# Reading an antibody interface with a DUF1858 domain-containing protein

The target was a DUF1858 domain-containing protein: MKKPDSAKITKDTTLAEILKQPKLVDILAKYNLPCLNCPFAKMEMENLKIGRVCELYGINLEKLFKELNMAIKS

The starting antibody Fv, numbered sequentially along each chain, was: VH: EVQLVQSGAEVKKPGSSVKVSCKASGYNFLIQIISWVRQAPGQGLEWMGEILALFDTALYAQKFQGRVTITADESTSTAYMELSSLRSEDTAVYYCARSIFGMRENTRYWGQGTLVTVSS VL: NFMLTQPHSVSESPGKTVTISCTRSSGSIGKDFVQWYQQRPGSAPTTVIYRNNKRPSGVPDRFSGSIDSSSNSASLTISGLKTEDEADYYCQSSGNEDYTVVFGGGTKLTVL

Predicted complex (target, then binder):
Amino acid sequence: MKKPDSAKITKDTTLAEILKQPKLVDILAKYNLPCLNCPFAKMEMENLKIGRVCELYGINLEKLFKELNMAIKS
Amino acid sequence: EVQLVQSGAEVKKPGSSVKVSCKASGYNFLIQIISWVRQAPGQGLEWMGEILALFDTALYAQKFQGRVTITADESTSTAYMELSSLRSEDTAVYYCARSIFGMRENTRYWGQGTLVTVSS
Amino acid sequence: NFMLTQPHSVSESPGKTVTISCTRSSGSIGKDFVQWYQQRPGSAPTTVIYRNNKRPSGVPDRFSGSIDSSSNSASLTISGLKTEDEADYYCQSSGNEDYTVVFGGGTKLTVL
Repeated sequence: MKKPDSAKITKDTTLAEILKQPKLVDILAKYNLPCLNCPFAKMEMENLKIGRVCELYGINLEKLFKELNMAIKS
Repeated sequence: EVQLVQSGAEVKKPGSSVKVSCKASGYNFLIQIISWVRQAPGQGLEWMGEILALFDTALYAQKFQGRVTITADESTSTAYMELSSLRSEDTAVYYCARSIFGMRENTRYWGQGTLVTVSS
Repeated sequence: NFMLTQPHSVSESPGKTVTISCTRSSGSIGKDFVQWYQQRPGSAPTTVIYRNNKRPSGVPDRFSGSIDSSSNSASLTISGLKTEDEADYYCQSSGNEDYTVVFGGGTKLTVL
């Protein structure tokens, strides 16, 4: 049963929204992301949309979104 | 494969400025952090500052604040370090080095170095 | 800011093991990742250890890194020493508040 007001993860979902959910953070870690203690971490990294992150880092968007959205359903 | 290619050696007079380039290839330039580190003859490594093109933001070591300017040009995948008001103590090999912003597996790769000699 | 202190030089025979220390002057060594660089004469540095104990691809497993909280230090250990390991070695870490990069003074390793 998903929570009321849960939003599906899309290319426009921000990294900040994903980082609020520990199970989604664990999925990002499997894709070698993110390093929260990295240089420039206080910059606008959290405002990046996950679709943009996939483009920047060459991550398979379809595979990642499938895993993220399946994790939200639990 | 990552490659960093720096501009050639320079001989400068005290009071002048030098601008060293560092062309980064083999990865998306926007997420590369380009650091500048110098090494005076017979001395150790000294960090000067770094830039991340994604946010167009540079960070500087306190010692060099006001004398160093670090910039990046995405269209040419090139970072620049300009050091002004040169003194003989600024004679050193200047290295650029690259790490990747936001990745857990992340190592620093180094350019070949640029010798800058400051003499009267 | 803090300093990273390394011995000026170390030496050891081929086939043996050497450990190079890197002691942090203030704040905990364990709070910020430590990197190790190798620099052969006339060459640019290369990374041999990142994130305390990780090896980049191509670095032999006889290179290892560790952290010792009790002495507030990091160590680079090289086992099975080879003459090609003769180089200067630098540790490096970053400041936590102002985000500054700090290098140790370097250690000259001689393989006799």

All structures and effects on binding described here were computed rather than measured.

## The first and second VH loops

VH Ile31Met gave a large predicted loss in binding. Isoleucine had rested against target Leu56 and Tyr57, whereas the mutant could not be placed reliably on the target. A longer, more flexible side chain may have fitted that patch poorly.

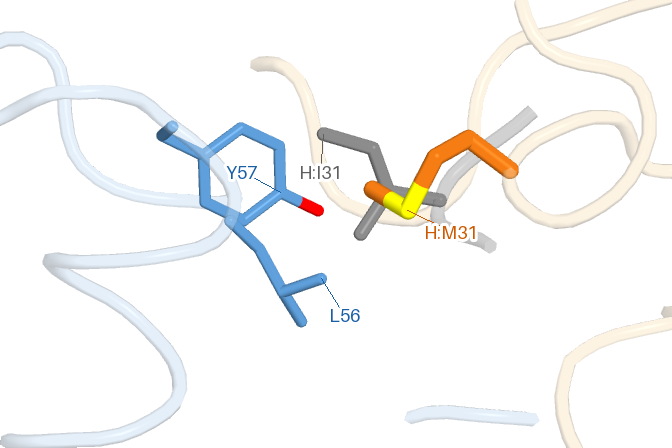
VH Ile31Met beside target Leu56 and Tyr57, with the old side chain gray, the new one orange and target residues blue. Dashes in these pictures mark polar contacts in a single prediction; some don't hold up in repeat predictions, and the text doesn't count them.

VH Leu52Phe was expected to be a much weaker binder than the starting design. Leucine had lain against target Phe40, and with phenylalanine no dependable model of the complex emerged. Perhaps there was no room for another ring.

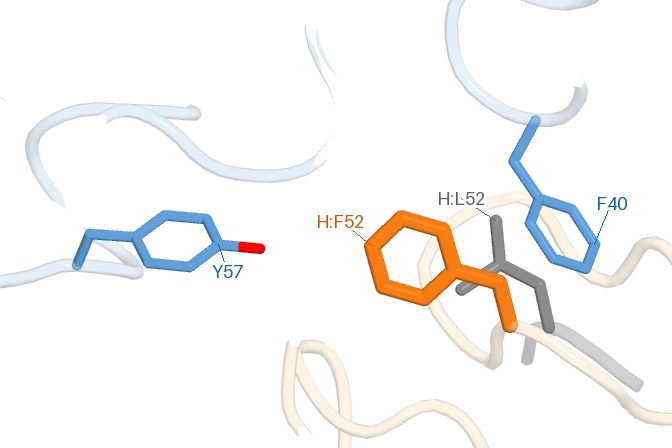
VH Leu52Phe with target Phe40 and Tyr57.

VH Thr57Lys brought a predicted gain and became the best design so far. Threonine had touched target Phe40 and Met43. Lysine kept the Phe40 contact and formed a salt bridge with target Glu44, while VH Arg104 gained a hydrogen bond to the backbone of target Pro34. Lysine probably suited this spot because its hydrocarbon stem can lie along a ring while its positive tip reaches an acid.

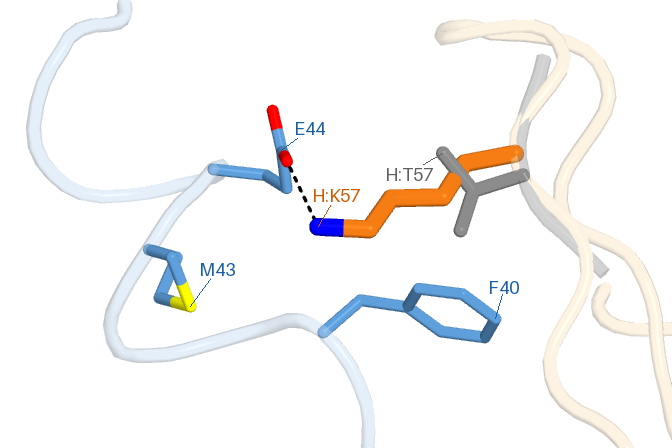
VH Thr57Lys with target Phe40, Met43 and Glu44.

## Around target Pro39 and Phe40

VL Tyr99Asn left predicted binding about level with the best design so far and was not kept. Tyrosine had leaned on target Met43, while asparagine only grazed target Pro39 and Phe40. The ring's contact apparently contributed little.

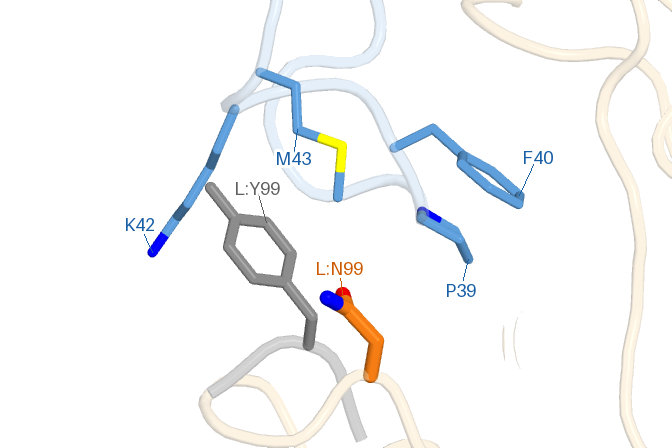
VL Tyr99Asn with target Pro39, Phe40, Lys42 and Met43.

With VH Ile33Val came a large predicted loss. Isoleucine had pressed against target Phe40, and the mutant had no convincing bound arrangement. Valine is just one carbon smaller, which suggests that the fit around Phe40 had little tolerance for a gap.

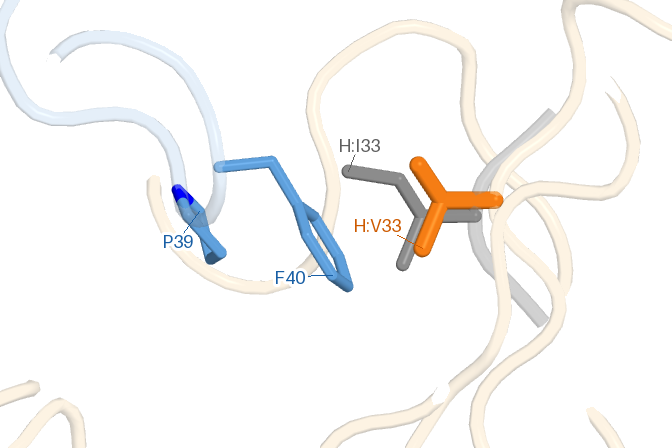
VH Ile33Val laid onto the earlier design's pose, with target Pro39 and Phe40.

## The VH loops flanking target Leu56 and Tyr57

VH Gly102Asp was expected to be a weaker binder. Glycine had made a backbone-to-backbone hydrogen bond with target Cys35. Aspartate lacked it and merely brushed target Asn32 through Cys35 and Tyr57, while neighboring VH Met103 lost its contacts with target Asn32 and Tyr57. The cost of burying a charge may have displaced the loop.

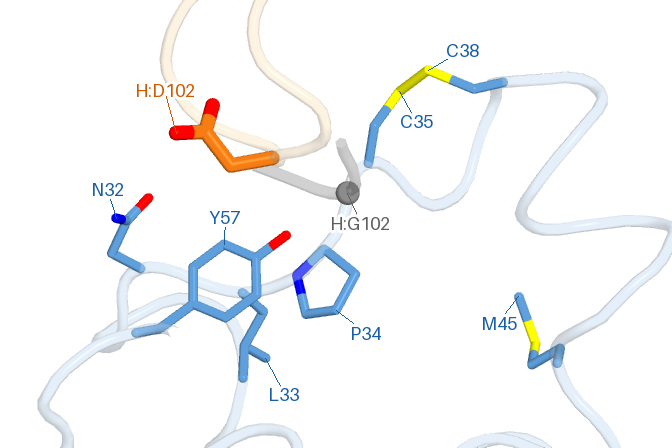
VH Gly102Asp with target residues including Asn32, Pro34, Cys35 and Tyr57.

VH Ile31Leu produced a predicted loss. Leucine still met target Leu56 and Tyr57, but VH Asn28 lost its hydrogen bond to the Leu56 backbone, and VH Leu30 lost contact with the same residue. Together with the methionine mutant, this suggested that isoleucine's particular shape, branched close to the backbone, helped seat the loop.

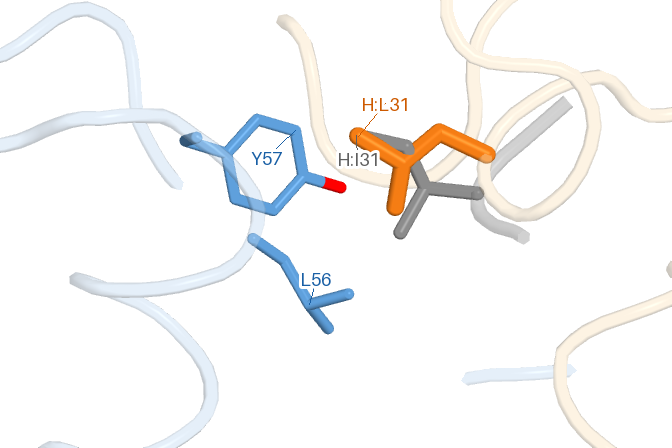
VH Ile31Leu with target Leu56 and Tyr57.

For VH Asn28Thr, the prediction was weaker binding. Both asparagine and threonine formed a hydrogen bond to the backbone of target Leu56, so the contacts did not explain the difference.

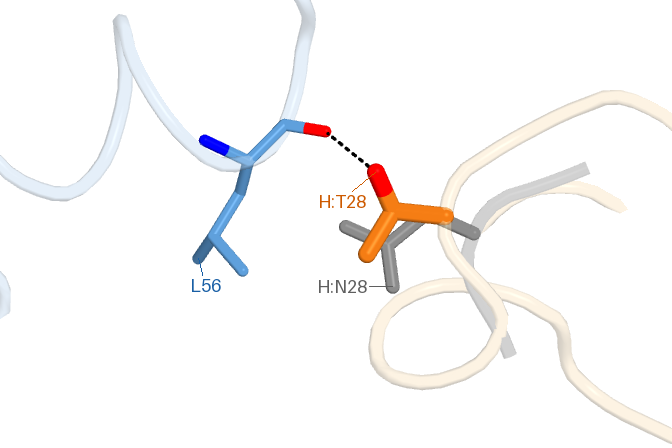
VH Asn28Thr with target Leu56.

VH Phe101Asn led to a large predicted loss. Phenylalanine had nestled among target Phe40, Ala41 and Met45, with its backbone hydrogen-bonded to target Tyr57. The mutant's position on the target was uncertain. A small polar amide was presumably a poor substitute for a ring in such nonpolar surroundings.

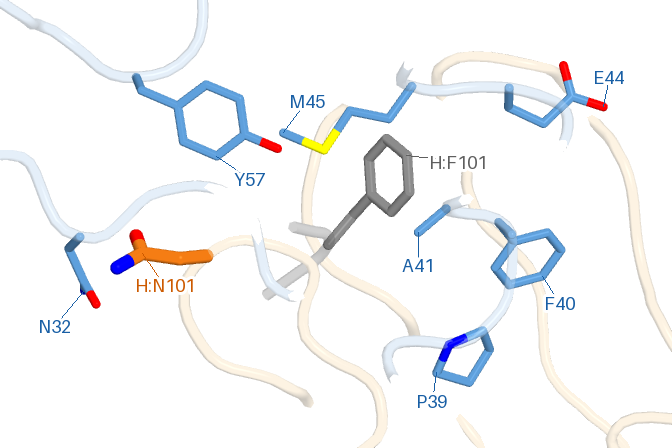
VH Phe101Asn laid onto the earlier design's pose, with target residues including Phe40, Ala41, Met45 and Tyr57.

## The third loops of VL and VH

VL Ser94Tyr was expected to be a stronger binder, and the mutation joined VH Thr57Lys in the best design so far. Serine had made no consistent contact with the target, whereas tyrosine reached target Pro39. Aromatic rings often sit favorably against proline, a plausible source of the gain.

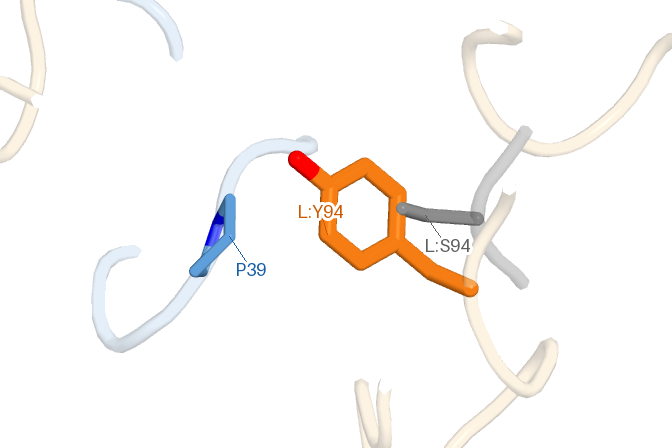
VL Ser94Tyr with target Pro39.

VH Gly102Val made no appreciable difference to predicted binding and was set aside. Valine preserved glycine's backbone bond to target Cys35 and added contacts with target Pro34 and Leu36, but VH Arg104 lost hydrogen bonds to target Asn32 and Pro34. These changes may have offset each other. Evidently the position could hold a side chain.

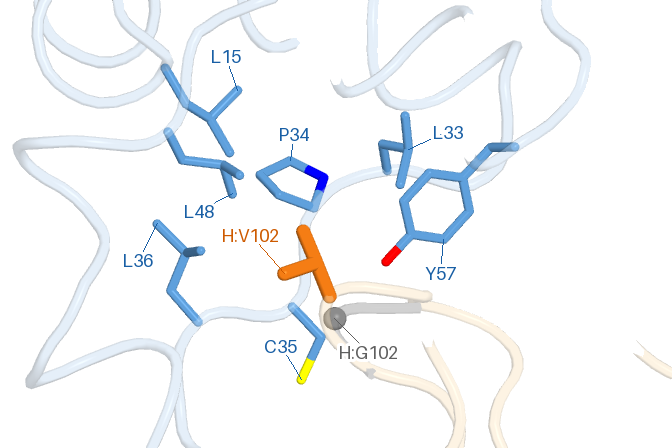
VH Gly102Val with target residues including Pro34, Cys35 and Leu36.

Predicted binding held steady with VH Glu105Asn, which was not carried forward. Asparagine kept the hydrogen bond from its backbone to target Asn32 but gave up glutamate's packing against that residue. VH Arg104 also lost its bond to target Pro34. Neither lost interaction seemed essential.

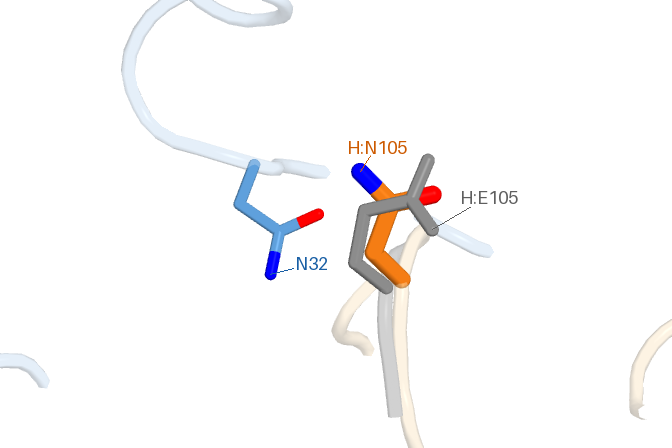
VH Glu105Asn with target Asn32.

## The VH contacts with target Leu56

VH Asn28Trp was expected to be a far weaker binder. Asparagine had hydrogen-bonded to the backbone of target Leu56, and the tryptophan mutant yielded no trustworthy placement. The bulky ring may have crowded a site suited to a small polar group, although size would not account for the earlier threonine result.

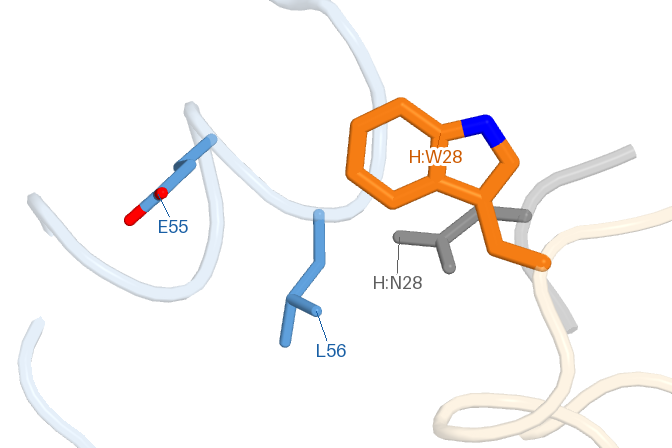
VH Asn28Trp with target Glu55 and Leu56.

VH Leu54Met resulted in a large predicted loss. Leucine had sat against target Leu56, while methionine touched target Leu48 instead. The contact with Leu56 may have been the more valuable one, though that exchange alone hardly explained the size of the drop.

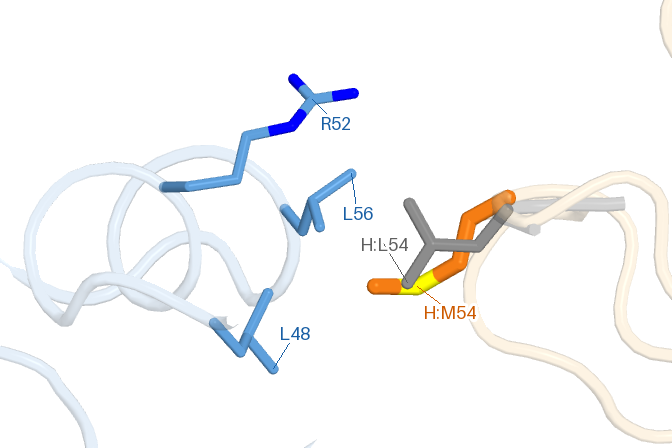
VH Leu54Met with target Leu48, Arg52 and Leu56.

## Along the target loop from Asn32 to Cys38

VL Tyr99Asn, now tried alongside VL Tyr94, was again neutral for predicted binding and was not adopted. In this background Tyr99 had lain along target Asn37, Cys38 and Pro39 and hydrogen-bonded to the Asn37 backbone. Asparagine made no lasting contact, although VL Phe33 picked up one with target Cys35. Even a well-connected residue could apparently be dispensable.

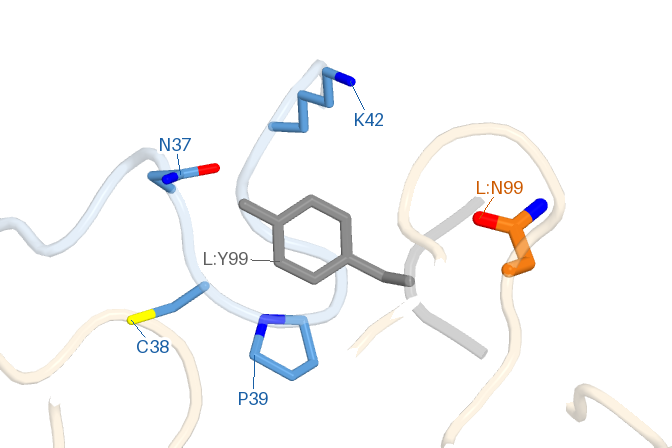
VL Tyr99Asn with target Asn37, Cys38, Pro39 and Lys42.

VH Gly102Lys caused a large predicted loss. Lysine lay against target Asn32 and Tyr57, VH Met103 lost its contacts with both, and the backbone bond to target Cys35 disappeared. Both charged replacements had thus broken that bond, while the tolerated valine had kept it, suggesting that the placement of the backbone was what mattered here.

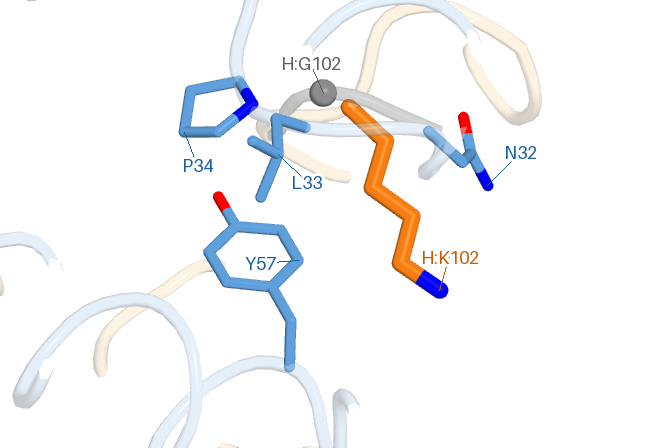
VH Gly102Lys, with the old binder laid onto the new pose, beside target Asn32, Leu33, Pro34 and Tyr57.

VL Gly95Asp gave a predicted gain and was kept. Neither glycine nor aspartate touched the target consistently. Elsewhere, VH Leu59 gained a contact with target Met43, VH Phe101 with target Leu48 and VL Phe33 with target Cys35, while VH Arg104 lost its bond to target Pro34. The same shifts had accompanied the neutral VH Gly102Val, so they did not explain the gain. Replacing a flexible glycine may have steadied the loop.

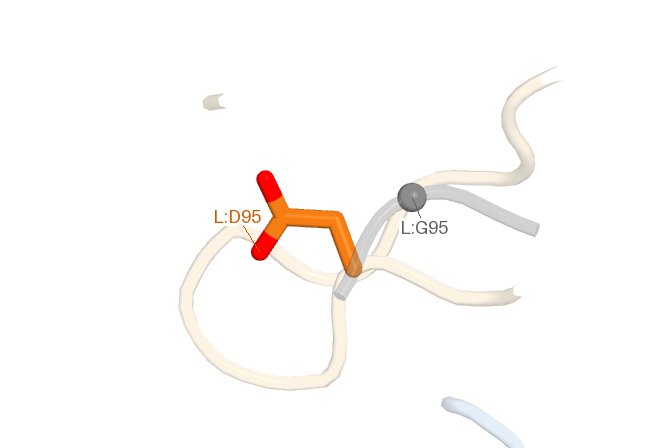
VL Gly95Asp, with no target residue close enough to be drawn.

## The whole interface

The best design overall combined VH Thr57Lys, VL Ser94Tyr and VL Gly95Asp. It was expected to be a much stronger binder than the starting design, and its interface was modelled with confidence.

Its sequence was: VH: EVQLVQSGAEVKKPGSSVKVSCKASGYNFLIQIISWVRQAPGQGLEWMGEILALFDKALYAQKFQGRVTITADESTSTAYMELSSLRSEDTAVYYCARSIFGMRENTRYWGQGTLVTVSS VL: NFMLTQPHSVSESPGKTVTISCTRSSGSIGKDFVQWYQQRPGSAPTTVIYRNNKRPSGVPDRFSGSIDSSSNSASLTISGLKTEDEADYYCQSYDNEDYTVVFGGGTKLTVL

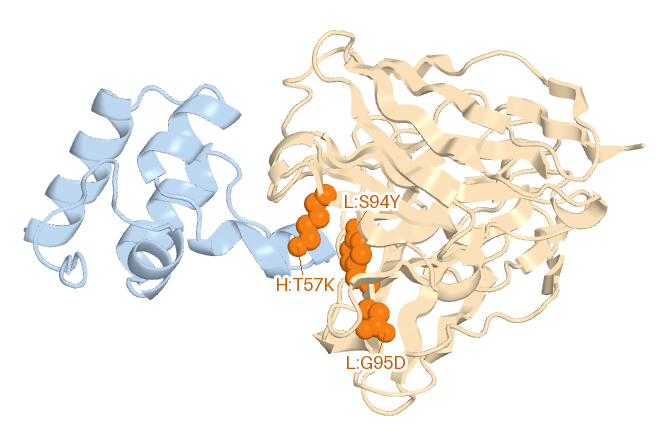
The final complex, with the target pale blue, the binder pale orange and the side chains that differ from the start as orange spheres.

The predictions favored closely fitted nonpolar side chains at two patches: VH Ile33, Leu52 and Phe101 around target Phe40, and VH Ile31 and Leu54 against target Leu56. Shape appeared to count as much as hydrophobicity, since even conservative replacements brought predicted losses. Beside target Leu56, VH position 28 did best as asparagine. VH position 102 accepted glycine or valine, both of which kept the backbone bond to target Cys35.

Around that core, the predictions favored a long, positive side chain at VH 57 to reach target Glu44, an aromatic ring at VL 94 against target Pro39, and aspartate at VL 95, probably for an indirect reason. VL 99 and VH 105 were more forgiving, each accepting asparagine. The changes the predictions argued against were reshaping or shrinking the nonpolar core, replacing VH Asn28 and putting a charge at VH 102.